# Substitutions in a minibinder against an HK97 gp10 family phage protein

The target was an HK97 gp10 family phage protein from Mesorhizobium.

Target sequence: MSLLEVRTTINTMINSAASGTDIGTKALIDALRKDHAAVISAARSELETIALTKIVNEVARRRVREVPGQGELFGAYSGIWQTIAVKNRGPDGKLRYDRKAINDATPEEVEAWLQEHTQARRSQPEKFAGMRRMLDDARNVGGAKGATIGSLLAEKRRRELAAD

Starting binder sequence: SFEEDKERLVDLTLEMIVLYLVYQQRVKNGNPSFTEEEIEIMRQFHALVFGEDDADEEELVAFFFEFVEEIFEEYGIPLV

Structure prediction before any mutation:
Amino acid sequence: MSLLEVRTTINTMINSAASGTDIGTKALIDALRKDHAAVISAARSELETIALTKIVNEVARRRVREVPGQGELFGAYSGIWQTIAVKNRGPDGKLRYDRKAINDATPEEVEAWLQEHTQARRSQPEKFAGMRRMLDDARNVGGAKGATIGSLLAEKRRRELAAD
Amino acid sequence: SFEEDKERLVDLTLEMIVLYLVYQQRVKNGNPSFTEEEIEIMRQFHALVFGEDDADEEELVAFFFEFVEEIFEEYGIPLV
Repeated sequence: MSLLEVRTTINTMINSAASGTDIGTKALIDALRKDHAAVISAARSELETIALTKIVNEVARRRVREVPGQGELFGAYSGIWQTIAVKNRGPDGKLRYDRKAINDATPEEVEAWLQEHTQARRSQPEKFAGMRRMLDDARNVGGAKGATIGSLLAEKRRRELAAD
Repeated sequence: SFEEDKERLVDLTLEMIVLYLVYQQRVKNGNPSFTEEEIEIMRQFHALVFGEDDADEEELVAFFFEFVEEIFEEYGIPLV
């Protein structure tokens, strides 16, 4: 796979410069384009597909963000992700990602997402903590297997209002 | 033009992949950080994908990791 060859080439370049040398990203990009143009050219179609696929997925993500009522249910949780990519395996055994609003995801799907996105713990700690708190609250409601986050938090809100 | 935007998108995708691998080496070395130049790469890519918006650095970084890690997972390329 040409994308794997690009990754391998970049890692080789990084390792060749490794000990005690700060690698400038732009300098590495320039060297890659200059000295390994054939590797980049062979991967061009894959790179284009990757980037265009991300645009398509983000258009779908924006449509999901407009789901009525989602903002009201999640207002108590600071700045959480509005959508997540849920991993699933098709009949061919190939992994793929389905983009879901948090409202439509299950606690199990959110937990799996959080476990795979460990970098977000460091890069966006408040969002990560908010998402974790939301997940814990939804689980504490208790519900049928497969219940969505949205349904669980709606039930939580119903119980809180009834307790007044 | 559309063809120019596609070329820029491909170029920036490559830059995002390079940046990810550079960053992972910094993690191994115990000094994980991004320079302002590297944040600007993320900002340019984000703007090309979503149009100009007011994403802060935290949102840019989260999108960056999400983008590259999803690609590697989808294409069966091991992370790290």

All structures and changes in binding were computed rather than measured, and reflect how a model judged each variant's predicted interface.

## Round 1: E38Y

Binder E38, in helix 2, lay against target T25 and hydrogen-bonded to it. With tyrosine there, the design ranked worse, and the starting sequence remained the parent. Y38 still rested on T25 but made no hydrogen bond, which suggests that the polar interaction mattered more than covering the threonine.

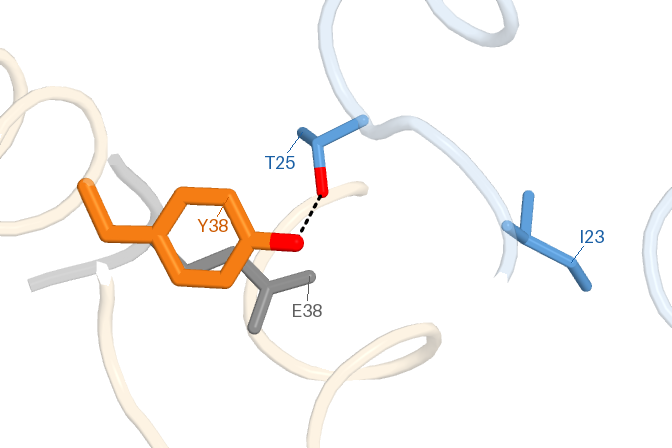
E38Y beside target I23 and T25, with the old side chain in gray, the new one in orange and target residues in blue. Here and below, any dashes link polar atoms that lie close in one sampled model; the text goes by what most predictions agree on, which may be fewer bonds.

## Round 2: L79E

L79, in the binder's C-terminal loop, only grazed target R7. Glutamate left predicted binding about the same and was not kept. E79 was just as marginal despite its complementary charge, and a salt bridge appearing elsewhere, between binder D11 and target R44, brought no net gain.

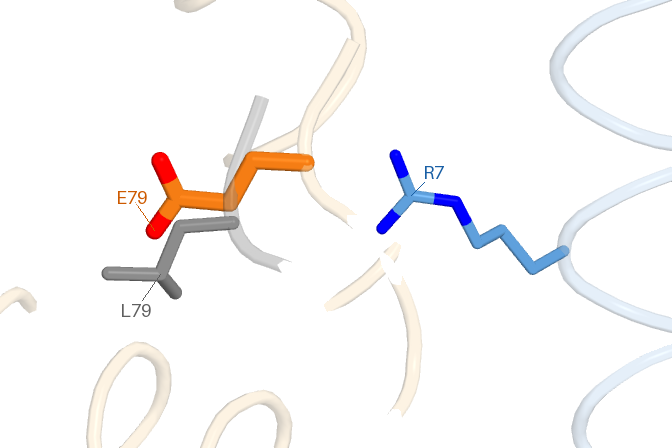
L79E near target R7, with the old binder laid onto the new pose.

## Round 3: E7M, L19I and E58D

In binder helix 1, E7 brushed target R44 and L19 rested on target T25. The binder's E58, in helix 3, had no consistent partner. The variant ranked about level with the parent, which stayed.

The binder shifted, and D58 settled against target W81 and F128, while M7 and I19 only skimmed R44 and T25. New contacts also formed with target K127 and Y97, so a broader interface did not by itself improve the ranking.

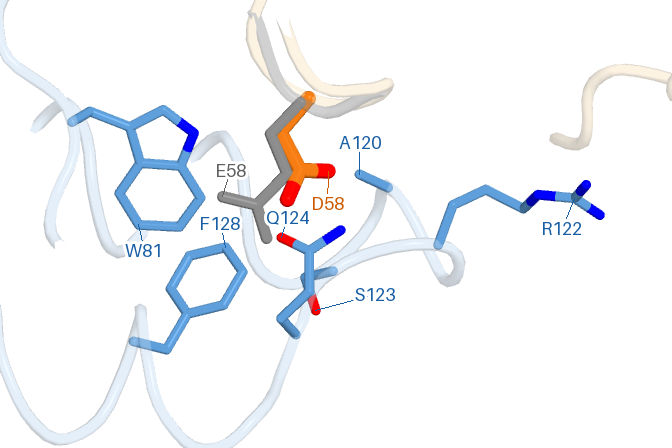
E58D with target W81, A120, R122, S123, Q124 and F128, the old binder overlaid on the new pose.

## Round 4: V10N, E59L and V80W

Binder V10, in helix 1, nestled among target R44, L47 and E48. E59 in helix 3 made no lasting contact, and the terminal V80 hydrogen-bonded through its backbone to target R7. Together the substitutions were expected to reduce affinity, and they were dropped.

N10 traded the valine's packing for a hydrogen bond to the R44 backbone, W80 lost the bond to R7, and L59 remained unengaged. Placing a polar amide in a greasy patch was a plausible cost, though its share could not be separated.

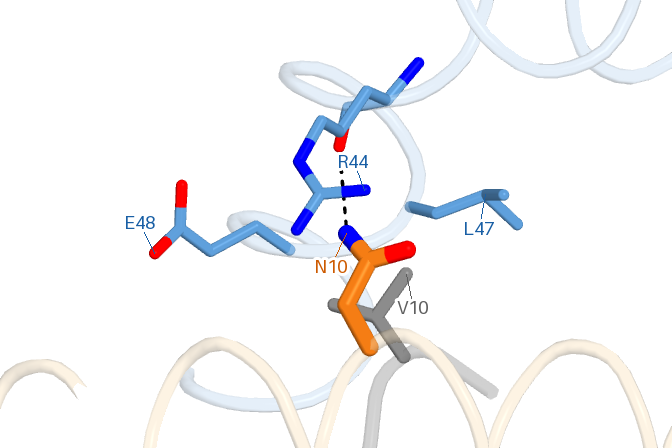
V10N among target R44, L47 and E48.

## Round 5: D5K, F50E and E59D

Neither D5 in binder helix 1 nor E59 in helix 3 had a regular partner, while F50 in helix 2 leaned on target E58 and R62. This variant was a better predicted binder and became the parent.

In a shifted pose, K5 lay against target I55 and formed a salt bridge with target E58, although it approached the like-charged R62. E50 paired with target R61 and R99. D59 made salt bridges to target R121 and K127 and hydrogen bonds to W81 and Q124. Better charge matching probably outweighed some lost packing elsewhere, but no single substitution could be credited.

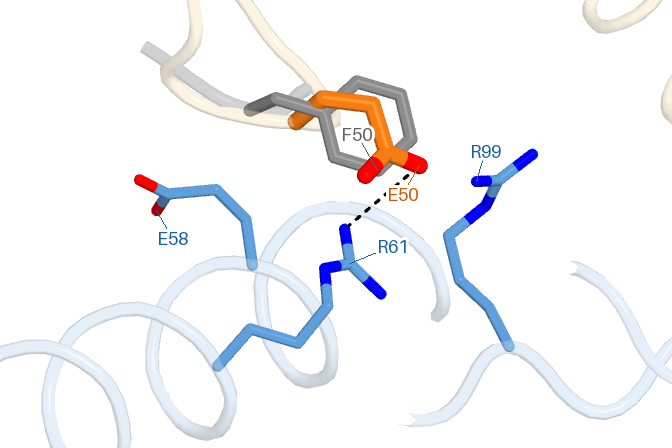
F50E with target E58, R61 and R99, the old binder overlaid on the new pose.

## Round 6: V18L, D59R and F72W

Binder V18, in helix 1, sat against target I10, L28 and I29. In helix 3, D59 engaged target W81, R121, Q124 and K127, and F72 touched target R7. Expected affinity hardly changed, so the parent was retained.

The pose moved again. L18 kept the valine's partners and added target T25, W72 moved onto target L3, and R59 lost the aspartate's whole network, as might be expected of a positive charge near basic residues. Extra packing may have offset that loss, or the network may have mattered less than it appeared to.

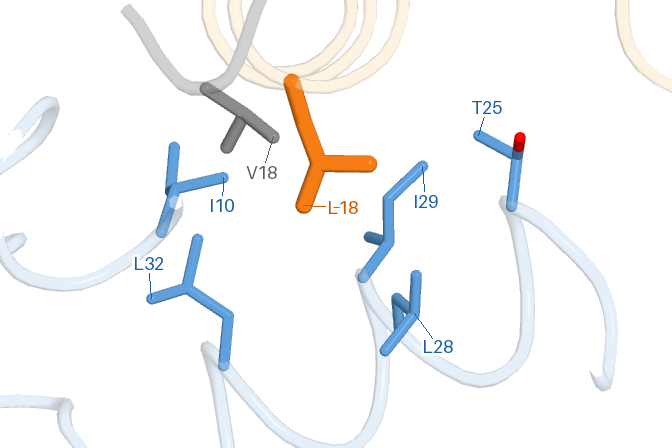
V18L among target I10, T25, L28, I29 and L32.

## Round 7: L19I

The helix 1 leucine that rested on target T25 was now changed alone. The design ranked much like its parent and was set aside. Isoleucine, which branches closer to the backbone, scarcely reached T25, suggesting that this contact contributed little.

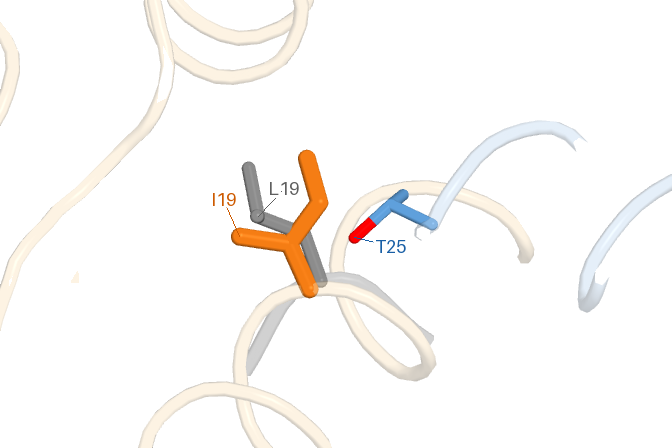
L19I beside target T25.

## Round 8: E15D

Binder E15, in helix 1, touched target I29 and formed a salt bridge with R33. Shortening it was expected neither to help nor to hurt, and E15 stayed. Aspartate preserved both interactions, so either acid apparently had enough reach.

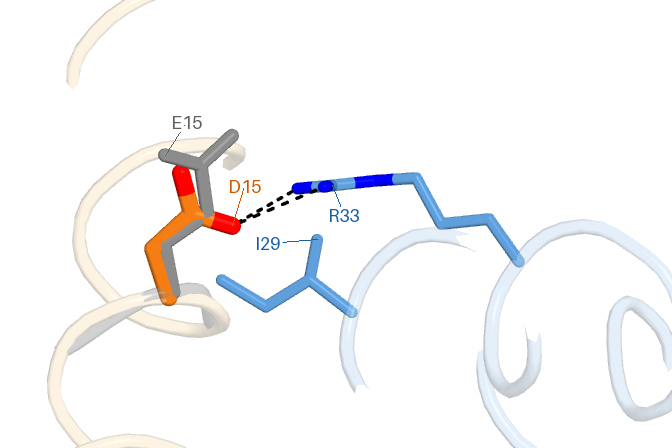
E15D with target I29 and R33.

## Round 9: E73D

Binder E73, in helix 3, formed a salt bridge with target R89, lay along K94 and L95, and hydrogen-bonded to the L95 backbone. Aspartate was expected to enhance affinity, and this variant became the parent.

D73 kept the packing and hydrogen bond at L95 but gave up R89 and K94. The contacts alone did not explain the gain, although a shorter, less flexible side chain may have fitted better against the target strand.

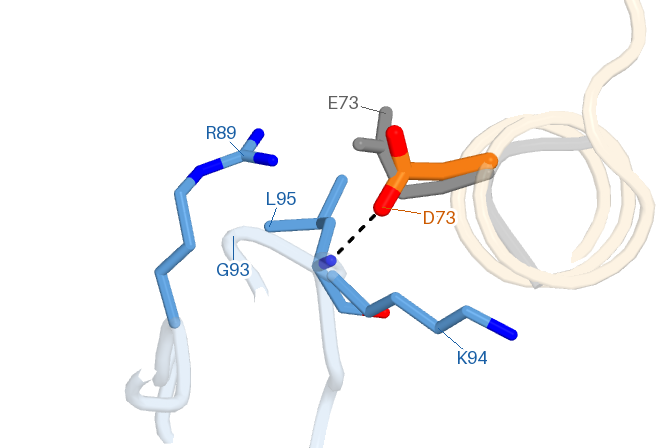
E73D near target R89, G93, K94 and L95.

## Round 10: E7D

In this parent, binder E7 in helix 1 paired with target R44 while sitting near the like-charged E48. The substitution made little difference to the ranking and was not adopted. D7 held the salt bridge and no longer crowded E48, so that repulsion was probably minor.

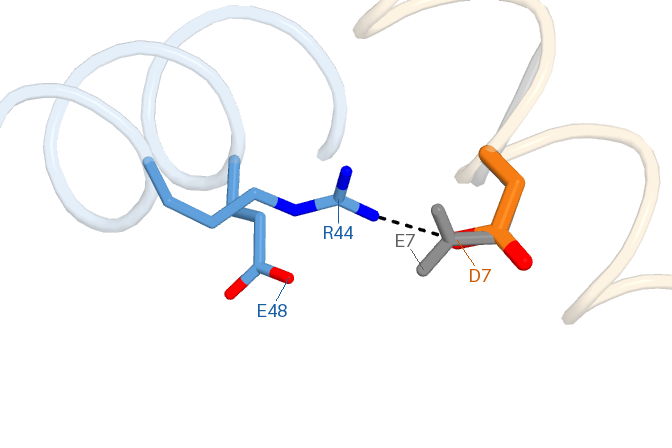
E7D beside target R44 and E48.

## Round 11: D11E, E15A and D56T

Binder D11 and E15, in helix 1, both formed salt bridges with target R33, and E15 also touched I29. The binder's loop residue D56 hydrogen-bonded to target Q124. The result was a comparable predicted binder, leaving the parent in place.

Both bridges to R33 disappeared, and T56 settled on target H117. Binder D59 exchanged some of its partners for target K87 and Y97. Either the R33 pairings were dispensable or the rearranged contacts compensated for them.

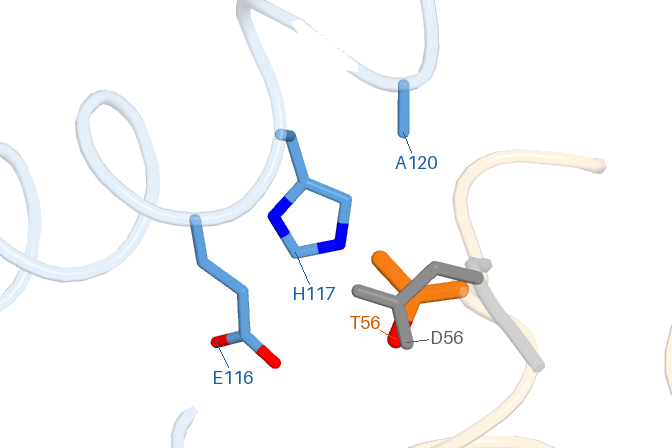
D56T with target E116, H117 and A120, the old binder overlaid on the new pose.

## Round 12: Y75F

Binder Y75, in helix 3, lay against target L3, E46 and I50. Removing its hydroxyl left expected affinity essentially unchanged, and tyrosine was retained. F75 had the same neighbors, which pointed to the ring as the useful part.

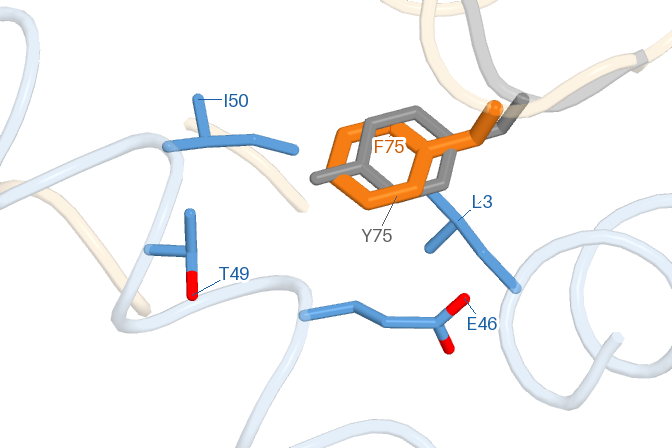
Y75F among target L3, E46, T49 and I50.

## Round 13: E7R, E69N and I71V

Binder E7 was paired with target R44, close to E48. In helix 3, E69 made only glancing contact with target L95 and Y97, and I71 pressed on target I50. This combination was expected to be a weaker binder and was discarded.

R7 on the binder lost the salt bridge, while N69 gained a hydrogen bond to Y97 and V71 still reached I50. Binder F2 and K5 also let go of target I55, and K5 lost its bridge to target E58. Reversing the charge beside R44 may have unsettled helix 1, though the other substitutions could also have contributed.

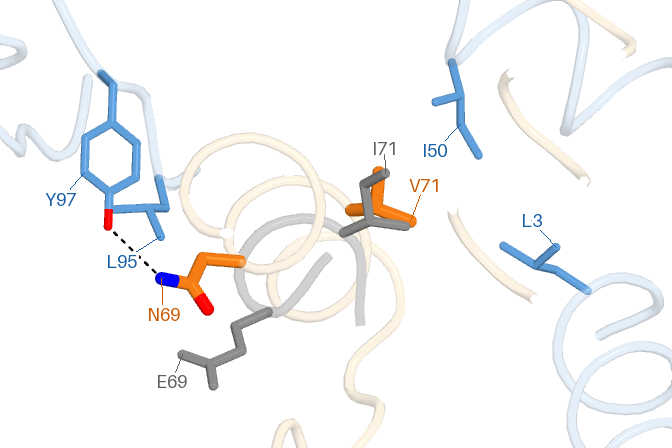
E69N and I71V with target L3, I50, L95 and Y97.

## Round 14: I77L

I77, in the binder's C-terminal loop, fitted against target L3, L4 and R7. Leucine gave a poorer predicted binder, so isoleucine stayed. L77 kept L3 and L4 but lost R7, which binder P78 now leaned on. Since the two side chains are the same size, branching probably made the difference.

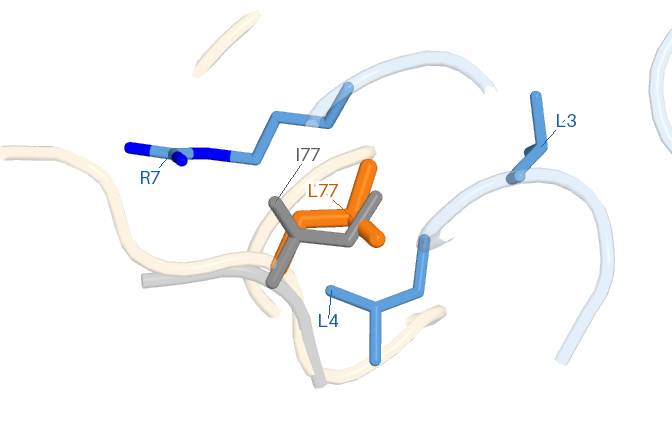
I77L against target L3, L4 and R7.

## Round 15: V22I, E38D and D73T

Binder V22, in helix 1, lightly brushed target I14, I23, T25 and L28. E38 touched and hydrogen-bonded to target T25, and D73 did likewise with target L95, bonding to its backbone. The variant ranked roughly alongside the parent and was not carried forward.

I22 made fuller contact with I14, T25 and L28, D38 kept the hydrogen bond, and T73 largely disengaged. Binder E50 also lost target R99. Gains and losses may have cancelled.

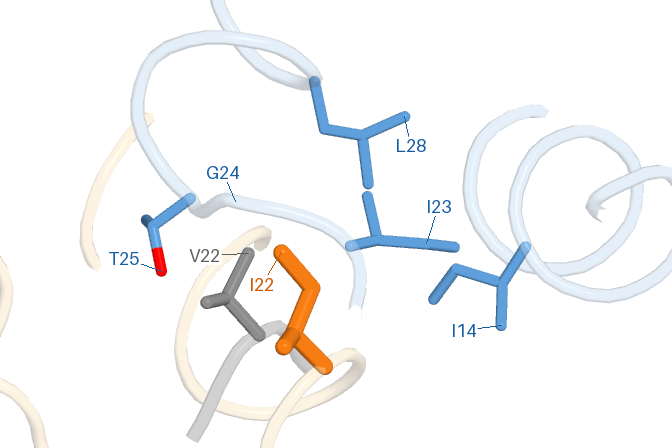
V22I among target I14, I23, G24, T25 and L28.

## The final design and what the predictions favor

The best design was the parent from round 9, carrying D5K, F50E, E59D and E73D. It ranked far better than the start, and its interface was predicted with confidence.

Final sequence: SFEEKKERLVDLTLEMIVLYLVYQQRVKNGNPSFTEEEIEIMRQFHALVEGEDDADEEDLVAFFFEFVEEIFDEYGIPLV

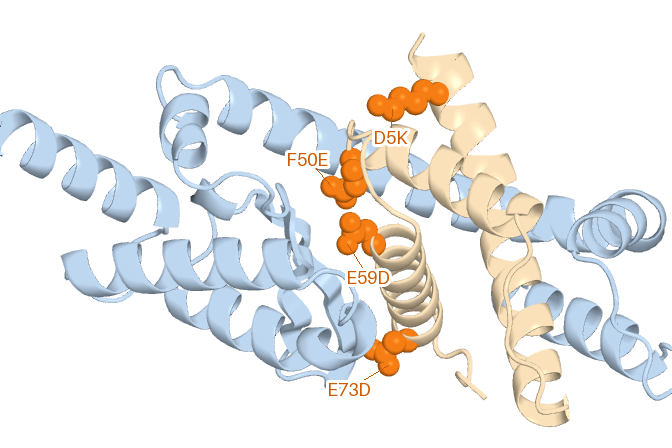
The final complex, with the target in pale blue, the binder in pale orange and side chains that differ from the start as orange spheres.

The predictions favor a nonpolar face on binder helix 1, where L9, V10, L14, V18 and L21 met the target's helices. They also favor an aromatic ring at binder position 75 and isoleucine at 77, both against target L3, with the tail's backbone bonded to target R7.

Around this core, they favor matched polar groups. An acid at binder position 38 hydrogen-bonded to target T25, and aspartate outranked glutamate at 73, beside target L95. Lysine at 5, glutamate at 50 and aspartate at 59 were favored as a set, facing target E58, R61 with R99, and R121 with K127, respectively.

The predictions argue against tyrosine at binder position 38 and leucine at 77. Asparagine at 10, tryptophan at 80 and arginine at 7 are also suspect, though each was tried only alongside other substitutions. Conservative changes at 7, 15, 19 and 75, and glutamate at 79, are expected to make little difference.